The target is profilin-1 from Entamoeba histolytica, a small actin-binding protein. Its sequence is: MSWQSYVDSFLVGAGKGMGGAIIGLQGGVWAASANCTPSAQESVAIGTACASNIAGLQQTGVVIGGKKYMITRVDADEGTAMGKKGAEGISIYKTKQAVIIGYFSDASVSAGQNSDATYKCAKYLMDAGY

The binder is a nanobody of 118 residues, which starts as: QVQLVESGGGMVQPGGSLRLSCAASGFTVRKYLTSWVRRAPGKGPEWVSTIFPDSDDTNYADSVKGRFTISRDNAKNTLYLQMNSLKPEDTALYYCAANLPKDETEHWGQGTQVTVSS

A model of the two together, with the target as the first chain:
């Protein structure tokens, strides 16, 4: 199974300059677009924070590919977070087994469009038991 | 048994059109994420387009947006790719792929060759 097809279909394809990643709750990059590729260490940090205390991301931020995003919104009950670095932004949705990260950089894409695309990916996986 | 069989490839001049078909069996295409993926000579797979389950929603790679149209005939259990305004860089082996997450398997056909040259 190529997890890359989920990243491509739901995240890369959702808009210009969009991308994202899927990582495990204990770390590990299952798939990523070139513009949103966590390192192994970054994937462990993000996965474990989402699994244990996603609200803590508001204090730590999220680092992906060496870029630090300030987390501006967290919904711990839904397992979601949103963040930004300048004009770039991310959305994070925790599922039962994974973390879905949506990324955008183009001025034509809103944070809402990005979070909607990220949610659609997460929902498809959650409906299949992930 | 899940099967995907692509057809409709061929040789065409730049600016031309082709319509690819993907006959599916062993699963219902409407219920799963299904996609076109292409592999150009000497390159890895490149995602082209996806049609989403239970809707007519579609997404496209930037390189094909506005030129290619993915569609689905649920009665025939068949996926299509209408390719217009073809360019030499569209030359590739085109596969349809189905993603069935519960069995953690991505299924591919054998591919159909598209060659765009003067």
């Amino acid at each position: 199974m190529s997890w890359q097809s989920y990243v491509d279909s739901f995240l890369v394809g959702a808009g210009k300059g969009m991308g994202g990643a899927i990582i495990g709750l204990q770390g590990g990059v299952w798939a990523a677009s070139a513009n949103c590729t966590p390192s192994a260490q970054e994937s462990v940090a993000i996965g474990t924070a989402c699994a244990s205390n996603i609200a803590g991301l508001q204090q730590t931020g999220v680092v992906i590919g060496g870029k630090k995003y300030m987390i501006t919104r967290v919904d711990a009950d839904e397992g979601t977070a949103m963040g930004k670095k300048g004009a770039e932004g991310i959305s994070i949705y925790k599922t039962k087994q994974a973390v879905i990260i949506g990324y955008f950089s183009d001025a034509s894409v809103s944070a809402g469009q990005n979070s909607d695309a990220t949610y659609k990916c997460a929902k498809y996986l959650m409906d299949a038991g992930y | 048994q899940v099967q995907l069989v692509e057809s409709g490839g061929g040789m065409v001049q730049p600016g031309g059109s082709l319509r690819l078909s993907c006959a599916a069996s062993g699963f219902t295409v409407r219920k799963y994420l299904t996609s076109w993926v292409r592999r150009a000579p000497g390159k890895g797979p490149e995602w082209v387009s996806t049609i989403f389950p239970d809707s007519d929603d579609t997404n496209y790679a930037d390189s094909v947006k506005g030129r290619f149209t993915i569609s689905r005939d649920n009665a025939k259990n068949t996926l299509y790719l209408q390719m217009n305004s073809l360019k030499p860089e569209d030359t590739a082996l085109y596969y349809c792929a189905a993603n069935l997450p519960k069995d953690e398997t991505e299924h591919w056909g054998q591919g159909t060759q598209v060659t765009v040259s003067s």

The site spans two helical stretches of the target, one carrying Ser5, Tyr6, Ser9, Phe10 and Gly13, the other Tyr124 and Ala128, with Ser2 and Tyr130 in adjoining loops. The nanobody, numbered sequentially along its chain, meets it with Leu33 in CDR1, Trp47 in the framework, Thr50, Phe52, Pro53 and Asn59 in CDR2, and several CDR3 residues from Asn99 to Glu106. All structures and effects on binding here are computed estimates, untested by experiment. Each round makes substitutions in the template, meaning the best nanobody so far.

Round 1 makes Pro101→Ala, Glu104→Arg and Thr105→Ser in CDR3, and the variant is predicted to bind more strongly than the starting template. Ala101 keeps proline's contact with target Tyr124 and trades Ala128 and a backbone hydrogen bond to Tyr130 for packing against Tyr6. Arg104 lacks glutamate's hydrogen bond to target Tyr130 but lies against that ring and Trp3. Residue 105 makes no lasting contact. The credit cannot be divided, and all three are carried forward.

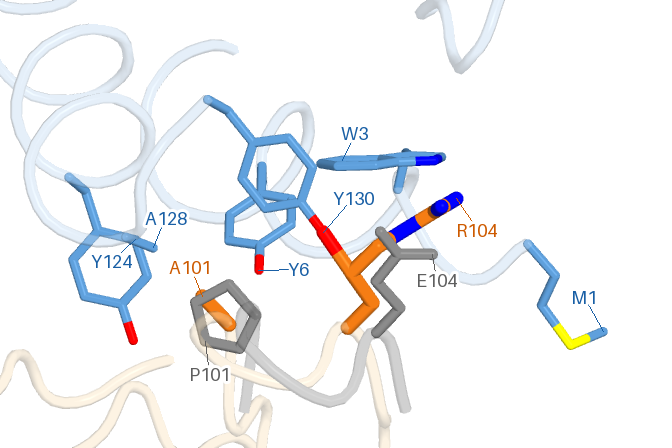
Pro101→Ala and Glu104→Arg, with old side chains in gray, new ones in orange, and target residues including Trp3, Tyr6, Tyr124 and Tyr130 in blue. Each close-up shows one of several predicted models, with close polar atoms joined by dashes; the description keeps to bonds found in a majority of the models.

In round 2, the Asp103→Glu variant is predicted to bind more avidly than the template. This CDR3 side chain grows by one methylene and keeps its charge. Neither version holds steady contact with the target, and binder Leu33 loses its hold on target Tyr124, so the contacts do not explain the gain. Glu103 is kept.

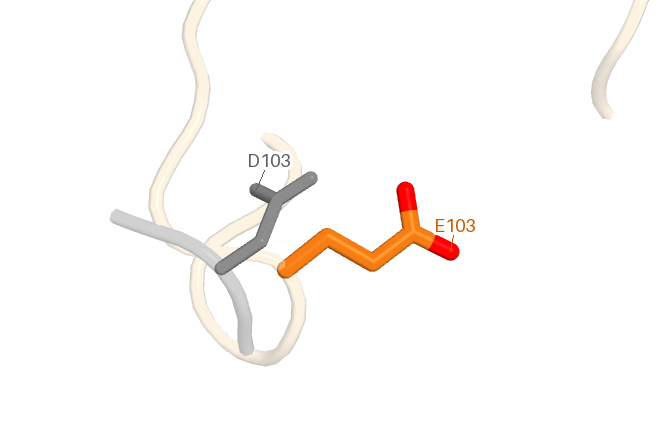
Asp103→Glu, with no target residue near enough to draw.

Round 3 examines Ser35→Leu, Asn59→Gln and Ala101→Phe, one in each CDR, and predicted binding is slightly diminished. Leu35 rests on target Ser5, where serine only grazed Ser9. Gln59 stays against target Gly13 but loses the hydrogen bond to the Ser9 backbone, and Phe101 exchanges target Tyr6 for Ala128. The extra bulk may fit less well, and the template stands.

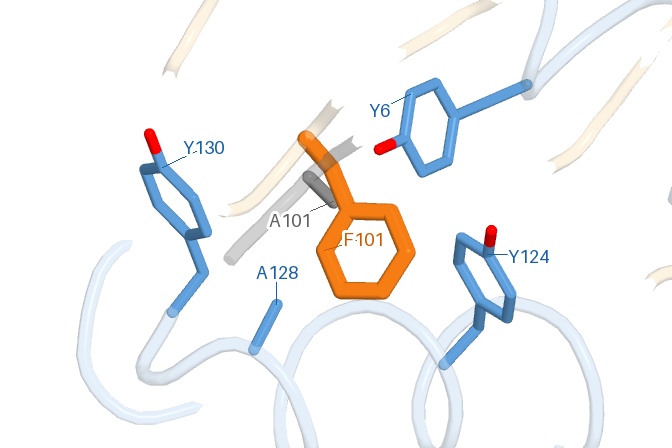
Ala101→Phe beside target Tyr6, Tyr124, Ala128 and Tyr130.

Round 4 assesses Leu33→Lys, Thr50→Ala and Lys102→Ile; the variant is predicted to bind far less strongly and is set aside. In the template, Leu33 nestles against target Tyr6, Ser9 and Phe10, Thr50 hydrogen-bonds to target Ser9, and Lys102 brushes target Ala128. The variant cannot be placed reliably. Burying a charge where leucine met aromatic rings is a plausible cause, though it is not isolated.

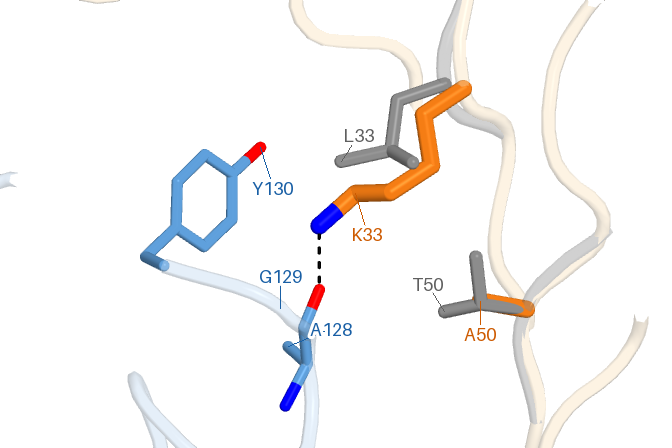
Leu33→Lys and Thr50→Ala, with the old binder laid onto the new pose, near target Ala128, Gly129 and Tyr130.

In round 5, the variant with Arg30→Lys, Asn99→Leu and Arg104→Lys is expected to bind about as well as the template, which stays. Residue 30 in CDR1 remains out of contact, and Lys104 lies against target Tyr130 as arginine did. Leu99 replaces hydrogen bonds to target Ser5 and Tyr6 with nonpolar contact, while binder residues 33 and 99 gain backbone hydrogen bonds to target Tyr124, perhaps in compensation.

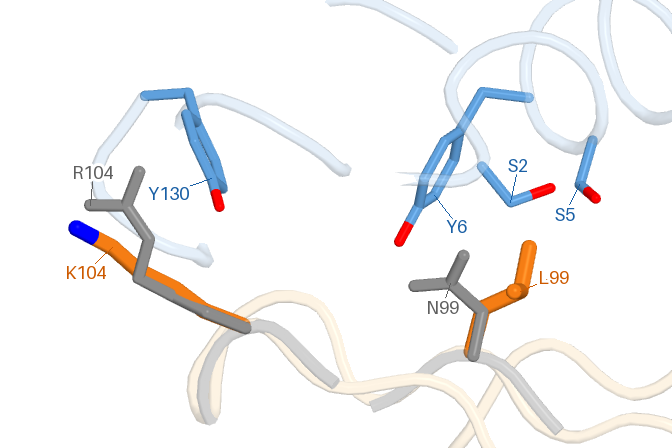
Asn99→Leu and Arg104→Lys with target Ser2, Ser5, Tyr6 and Tyr130.

Round 6 examines Asn59→Trp and Glu106→Tyr, which greatly diminish predicted binding and are dropped. Asn59 had bonded to the backbone of target Ser9 and lain against Gly13, while Glu106 touched target Ser2. Either large ring could be hard to accommodate, but the modeled complex is too uncertain to show new contacts.

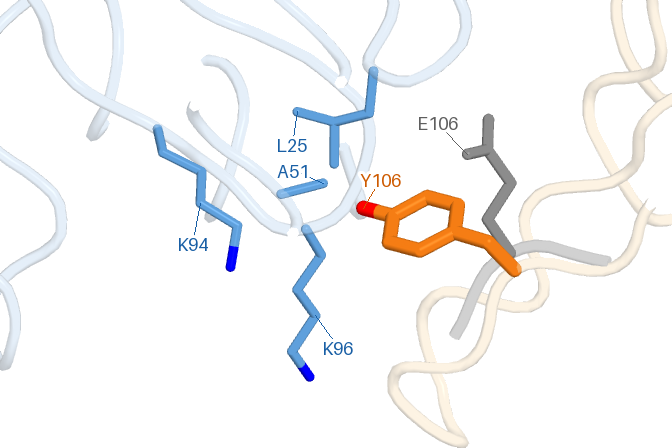
Glu106→Tyr, with the old binder laid onto the new pose, near target Leu25, Ala51, Lys94 and Lys96.

Round 7 assesses Phe52→Leu, Lys102→Asn and Glu106→Tyr; the variant is predicted to bind far less strongly, and the template stands. Phe52 had covered target Ser9 and Phe10, with Lys102 at the fringe of target Ala128 and Glu106 against target Ser2. No dependable arrangement emerges. Losing the aromatic ring at 52 may matter, but so may Tyr106, which is shared with round 6.

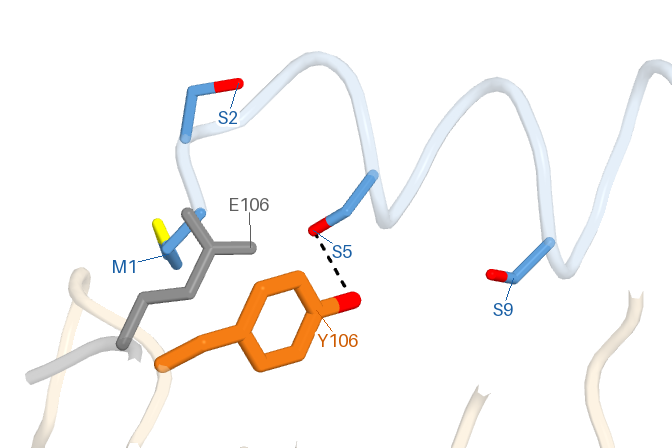
Glu106→Tyr with target Met1, Ser2, Ser5 and Ser9.

In round 8, the Thr34→Met variant is expected to bind far more avidly, and it becomes the template. Neither residue at this CDR1 position steadily touches the target. Elsewhere, binder Phe52 reaches target Lys120, and Ala101 gains a backbone hydrogen bond to target Tyr124 as binder Pro53 leaves that ring. The effect is presumably indirect, with methionine perhaps packing inside the nanobody and repositioning its loops.

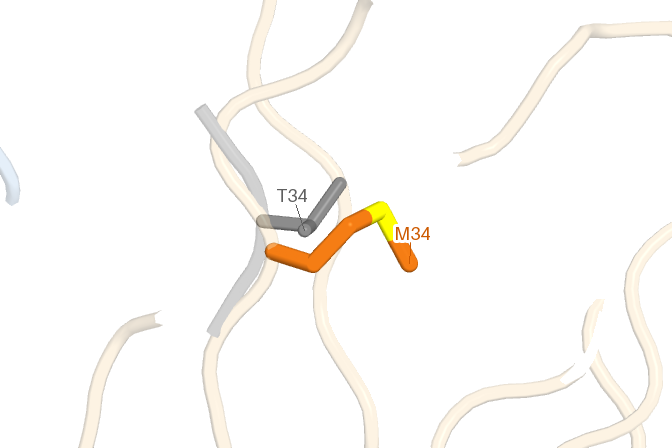
Thr34→Met, with no target residue close enough to show.

Round 9 examines Ala101→Pro and Arg104→Gly, and predicted binding falls sharply, so neither is kept. Pro101 touches target Tyr124 and Ala128 but loses alanine's packing against Tyr6 and its backbone hydrogen bonds to Tyr124 and Tyr130. Gly104 gives up target Met1 and Tyr130. Proline is a reasonable suspect because it restricts the backbone and has no amide hydrogen to donate, though this pair alone cannot establish that.

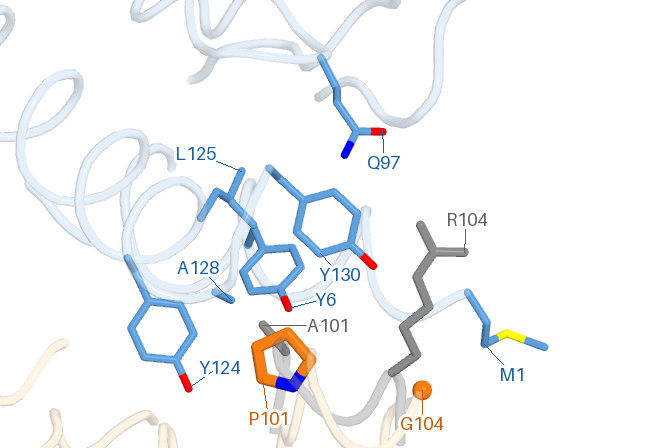
Ala101→Pro and Arg104→Gly among target residues including Met1, Tyr6, Tyr124, Ala128 and Tyr130.

Round 10 assesses Leu100→Asn and Arg104→Pro in CDR3; the variant is predicted to bind slightly more strongly, and both are carried forward. Residue 100 only skims target Tyr6 and Tyr124 in either form. Pro104 loses arginine's packing and hydrogen bond, keeping faint contact with target Tyr130. Binder Trp47 gains target Val12, but binder Asp57 loses a salt bridge to target Lys120. These mixed changes offer no clear explanation.

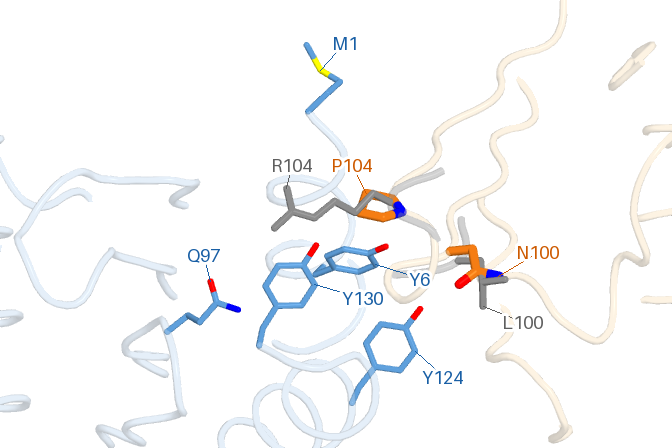
Leu100→Asn and Arg104→Pro with target Met1, Tyr6, Gln97, Tyr124 and Tyr130.

In round 11, the Asn99→Leu variant is expected to bind far less avidly and is discarded. Leucine still meets target Tyr6 but cannot make asparagine's hydrogen bond to Ser5. Binder Leu33, Trp47 and Asp62 also lose contacts with target Tyr6, Val12 and Gly17, respectively, suggesting a wider shift. The same substitution was tolerated in round 5, so its cost appears to depend on the surrounding sequence.

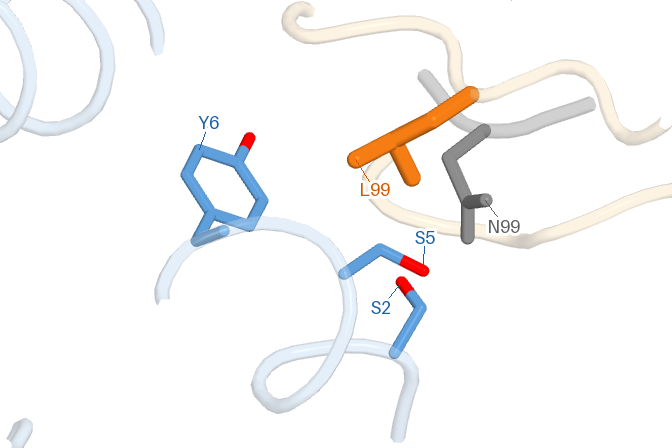
Asn99→Leu beside target Ser2, Ser5 and Tyr6.

Round 12 examines Asn59→Tyr, which greatly diminishes predicted binding and is not kept. Asparagine bonds to the backbone of target Ser9 and sits against Gly13, whereas the tyrosine variant finds no trustworthy placement. Glycine lets a partner come very close to a helix, so there may be no room for a large ring. That would also fit Trp59 in round 6.

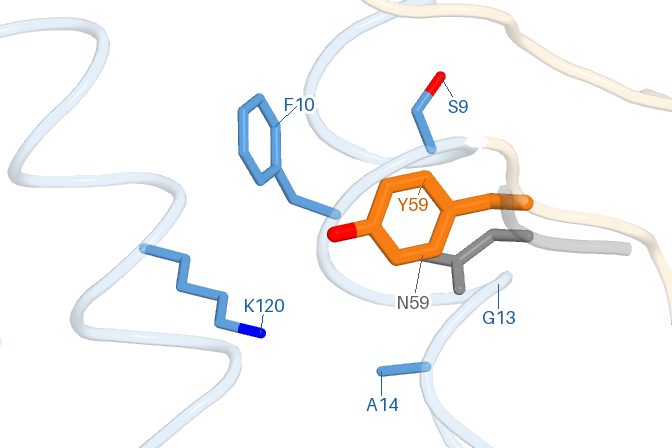
Asn59→Tyr with target Ser9, Phe10, Gly13, Ala14 and Lys120.

Round 13 assesses Pro104→Arg; the variant is predicted to bind slightly more strongly and becomes the template. Where proline hardly reached target Tyr130, the long arginine side chain lies against it and forms a hydrogen bond, which may account for the small gain. This template differs from that of round 8 only by Asn100, which suggests that asparagine supplied the benefit in round 10.

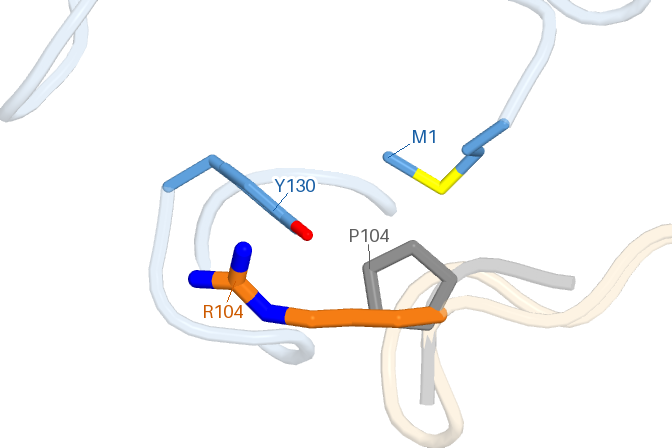
Pro104→Arg beside target Met1 and Tyr130.

In round 14, the Arg104→Lys variant is expected to bind about as well as the template. Lysine preserves the positive charge but loses the hydrogen bond to target Tyr130, only grazing that residue and Met1. Binder Glu106 gains hydrogen bonds to target Ser2, possibly offsetting the loss. Arg104 stays.

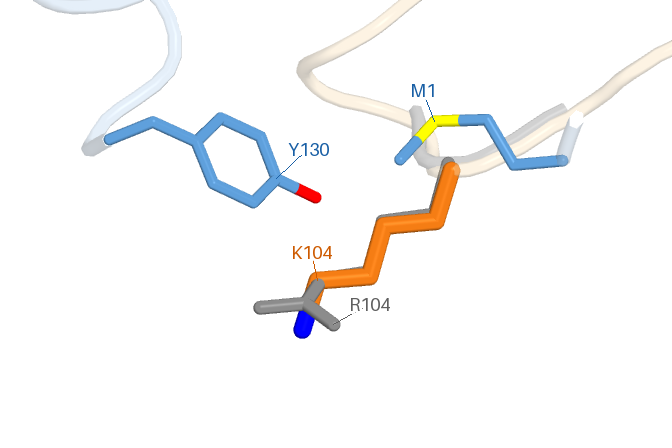
Arg104→Lys beside target Met1 and Tyr130.

Round 15 examines Arg104→Gly, and predicted binding is essentially unaffected. Arginine's hold on target Tyr130 fades to a glancing contact, while binder Glu106 gains a hydrogen bond to target Ser5. The template keeps arginine, but its side chain appears dispensable here. This points toward Pro101 as the trouble in round 9, although the template then was different.

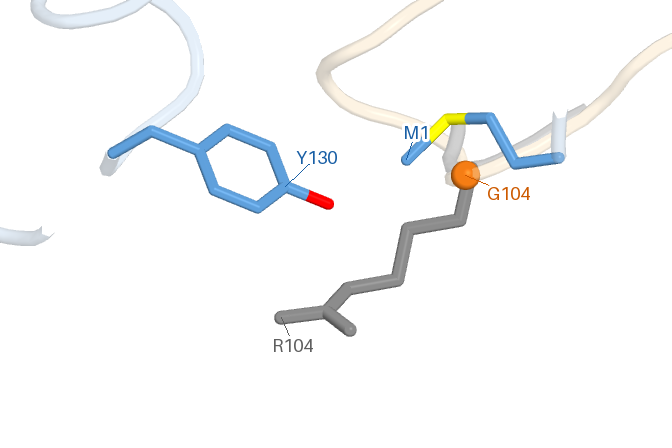
Arg104→Gly beside target Met1 and Tyr130.

Round 16 assesses Thr50→Gly in CDR2; the variant is predicted to bind about as strongly as the template, which is retained. Removing the side chain costs the hydrogen bond to target Ser9 and most of the packing there. Binder Trp47 now hydrogen-bonds to that serine, and binder Asp57 forms a salt bridge with target Lys120, so neighbors may be making up the difference.

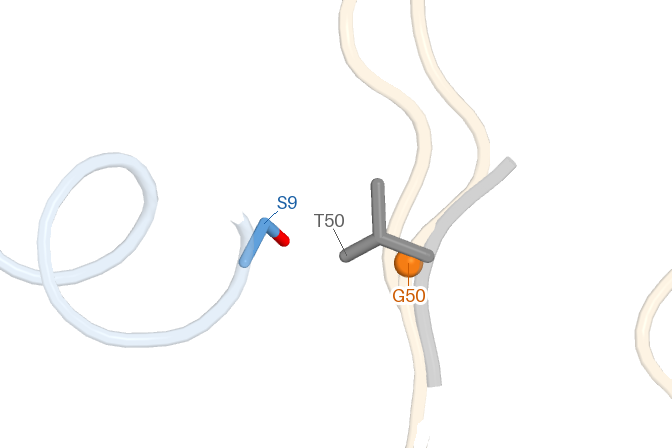
Thr50→Gly beside target Ser9.

In round 17, the Asn99→Tyr variant is expected to bind about as well as the template. Tyrosine gives up the hydrogen bond to target Ser5 but lies against both Ser5 and Tyr6. Neither added bulk nor the loss of that bond is therefore enough to explain leucine's result in round 11. Asn99 stays.

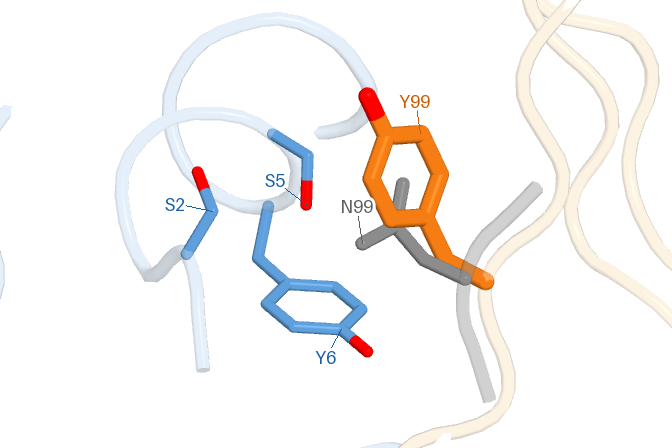
Asn99→Tyr with target Ser2, Ser5 and Tyr6.

Round 18 examines Asn99→Thr, which leaves predicted binding about the same and is not adopted. The shorter side chain loses the bond to target Ser5 and only brushes Ser5, Tyr6 and Tyr124, while binder Arg104 and Glu106 gain contacts at the target's N-terminus. Asparagine, tyrosine and threonine all have a polar group that leucine lacks, which may suit this template.

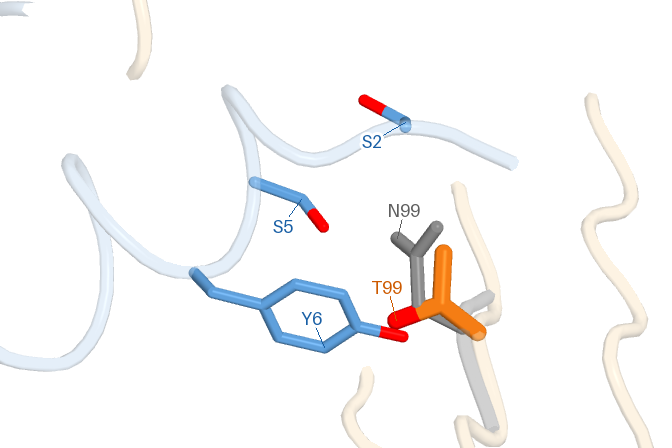
Asn99→Thr with target Ser2, Ser5 and Tyr6.

Round 19 assesses Leu33→Asn and Asn59→His; the variant is predicted to bind less strongly, and the template stands. Asn33 hydrogen-bonds to target Tyr124 but abandons leucine's packing against Tyr6, Ser9 and Phe10. His59 preserves asparagine's contacts and adds target Ala14. The lost hydrophobic packing at 33 looks the likelier cause, though the substitutions are not separated.

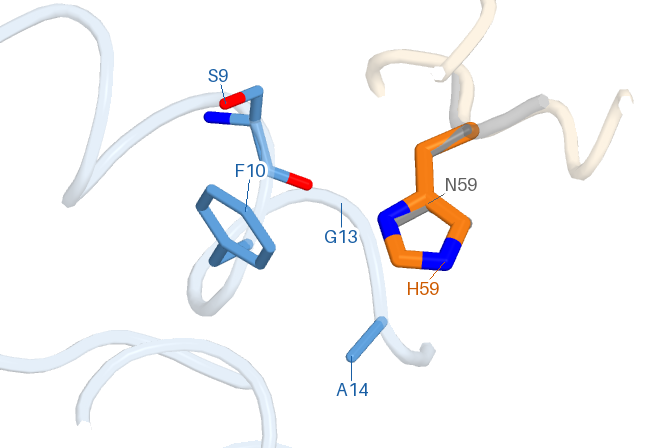
Asn59→His with target Ser9, Phe10, Gly13 and Ala14.

The best design overall is the template from round 13, which is predicted to bind far more strongly than the start. It carries Thr34→Met, Leu100→Asn, Pro101→Ala, Asp103→Glu, Glu104→Arg and Thr105→Ser, and its sequence is: QVQLVESGGGMVQPGGSLRLSCAASGFTVRKYLMSWVRRAPGKGPEWVSTIFPDSDDTNYADSVKGRFTISRDNAKNTLYLQMNSLKPEDTALYYCAANNAKERSEHWGQGTQVTVSS

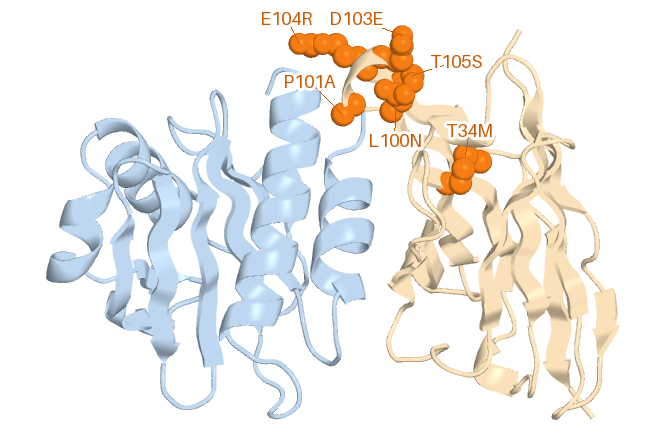
The whole final complex, with the target in pale blue, the binder in pale orange, and side chains that differ from the start as orange spheres.

The predictions favor a binder that fits closely along the target's N-terminal helix. Hydrophobic Leu33 and aromatic Phe52 together cover target Tyr6, Ser9 and Phe10, while binder Trp47, never varied, spans target Asp8 to Gly13. Binder position 59 suits a compact polar residue such as asparagine, able to bond to the target backbone. At 101, a small alanine fits against target Tyr6 and Tyr124 and makes backbone hydrogen bonds to them. The preferences at 33, 52 and 101 rest on combined substitutions and are less certain.

The predictions also favor binder residues with little or no direct contact: Met34 strongly, Glu103 plainly and Asn100 slightly. By contrast, the hydrogen bonds from Thr50, Asn99 and Arg104 can each be given up at little predicted cost, with glycine tolerated at 50, tyrosine or threonine at 99, and lysine or glycine at 104. The clearest things to avoid are a large aromatic ring at 59 and, in the final sequence context, leucine at 99. More tentatively, the predictions argue against charged or polar residues at 33, leucine at 52, proline at 101 and tyrosine at 106.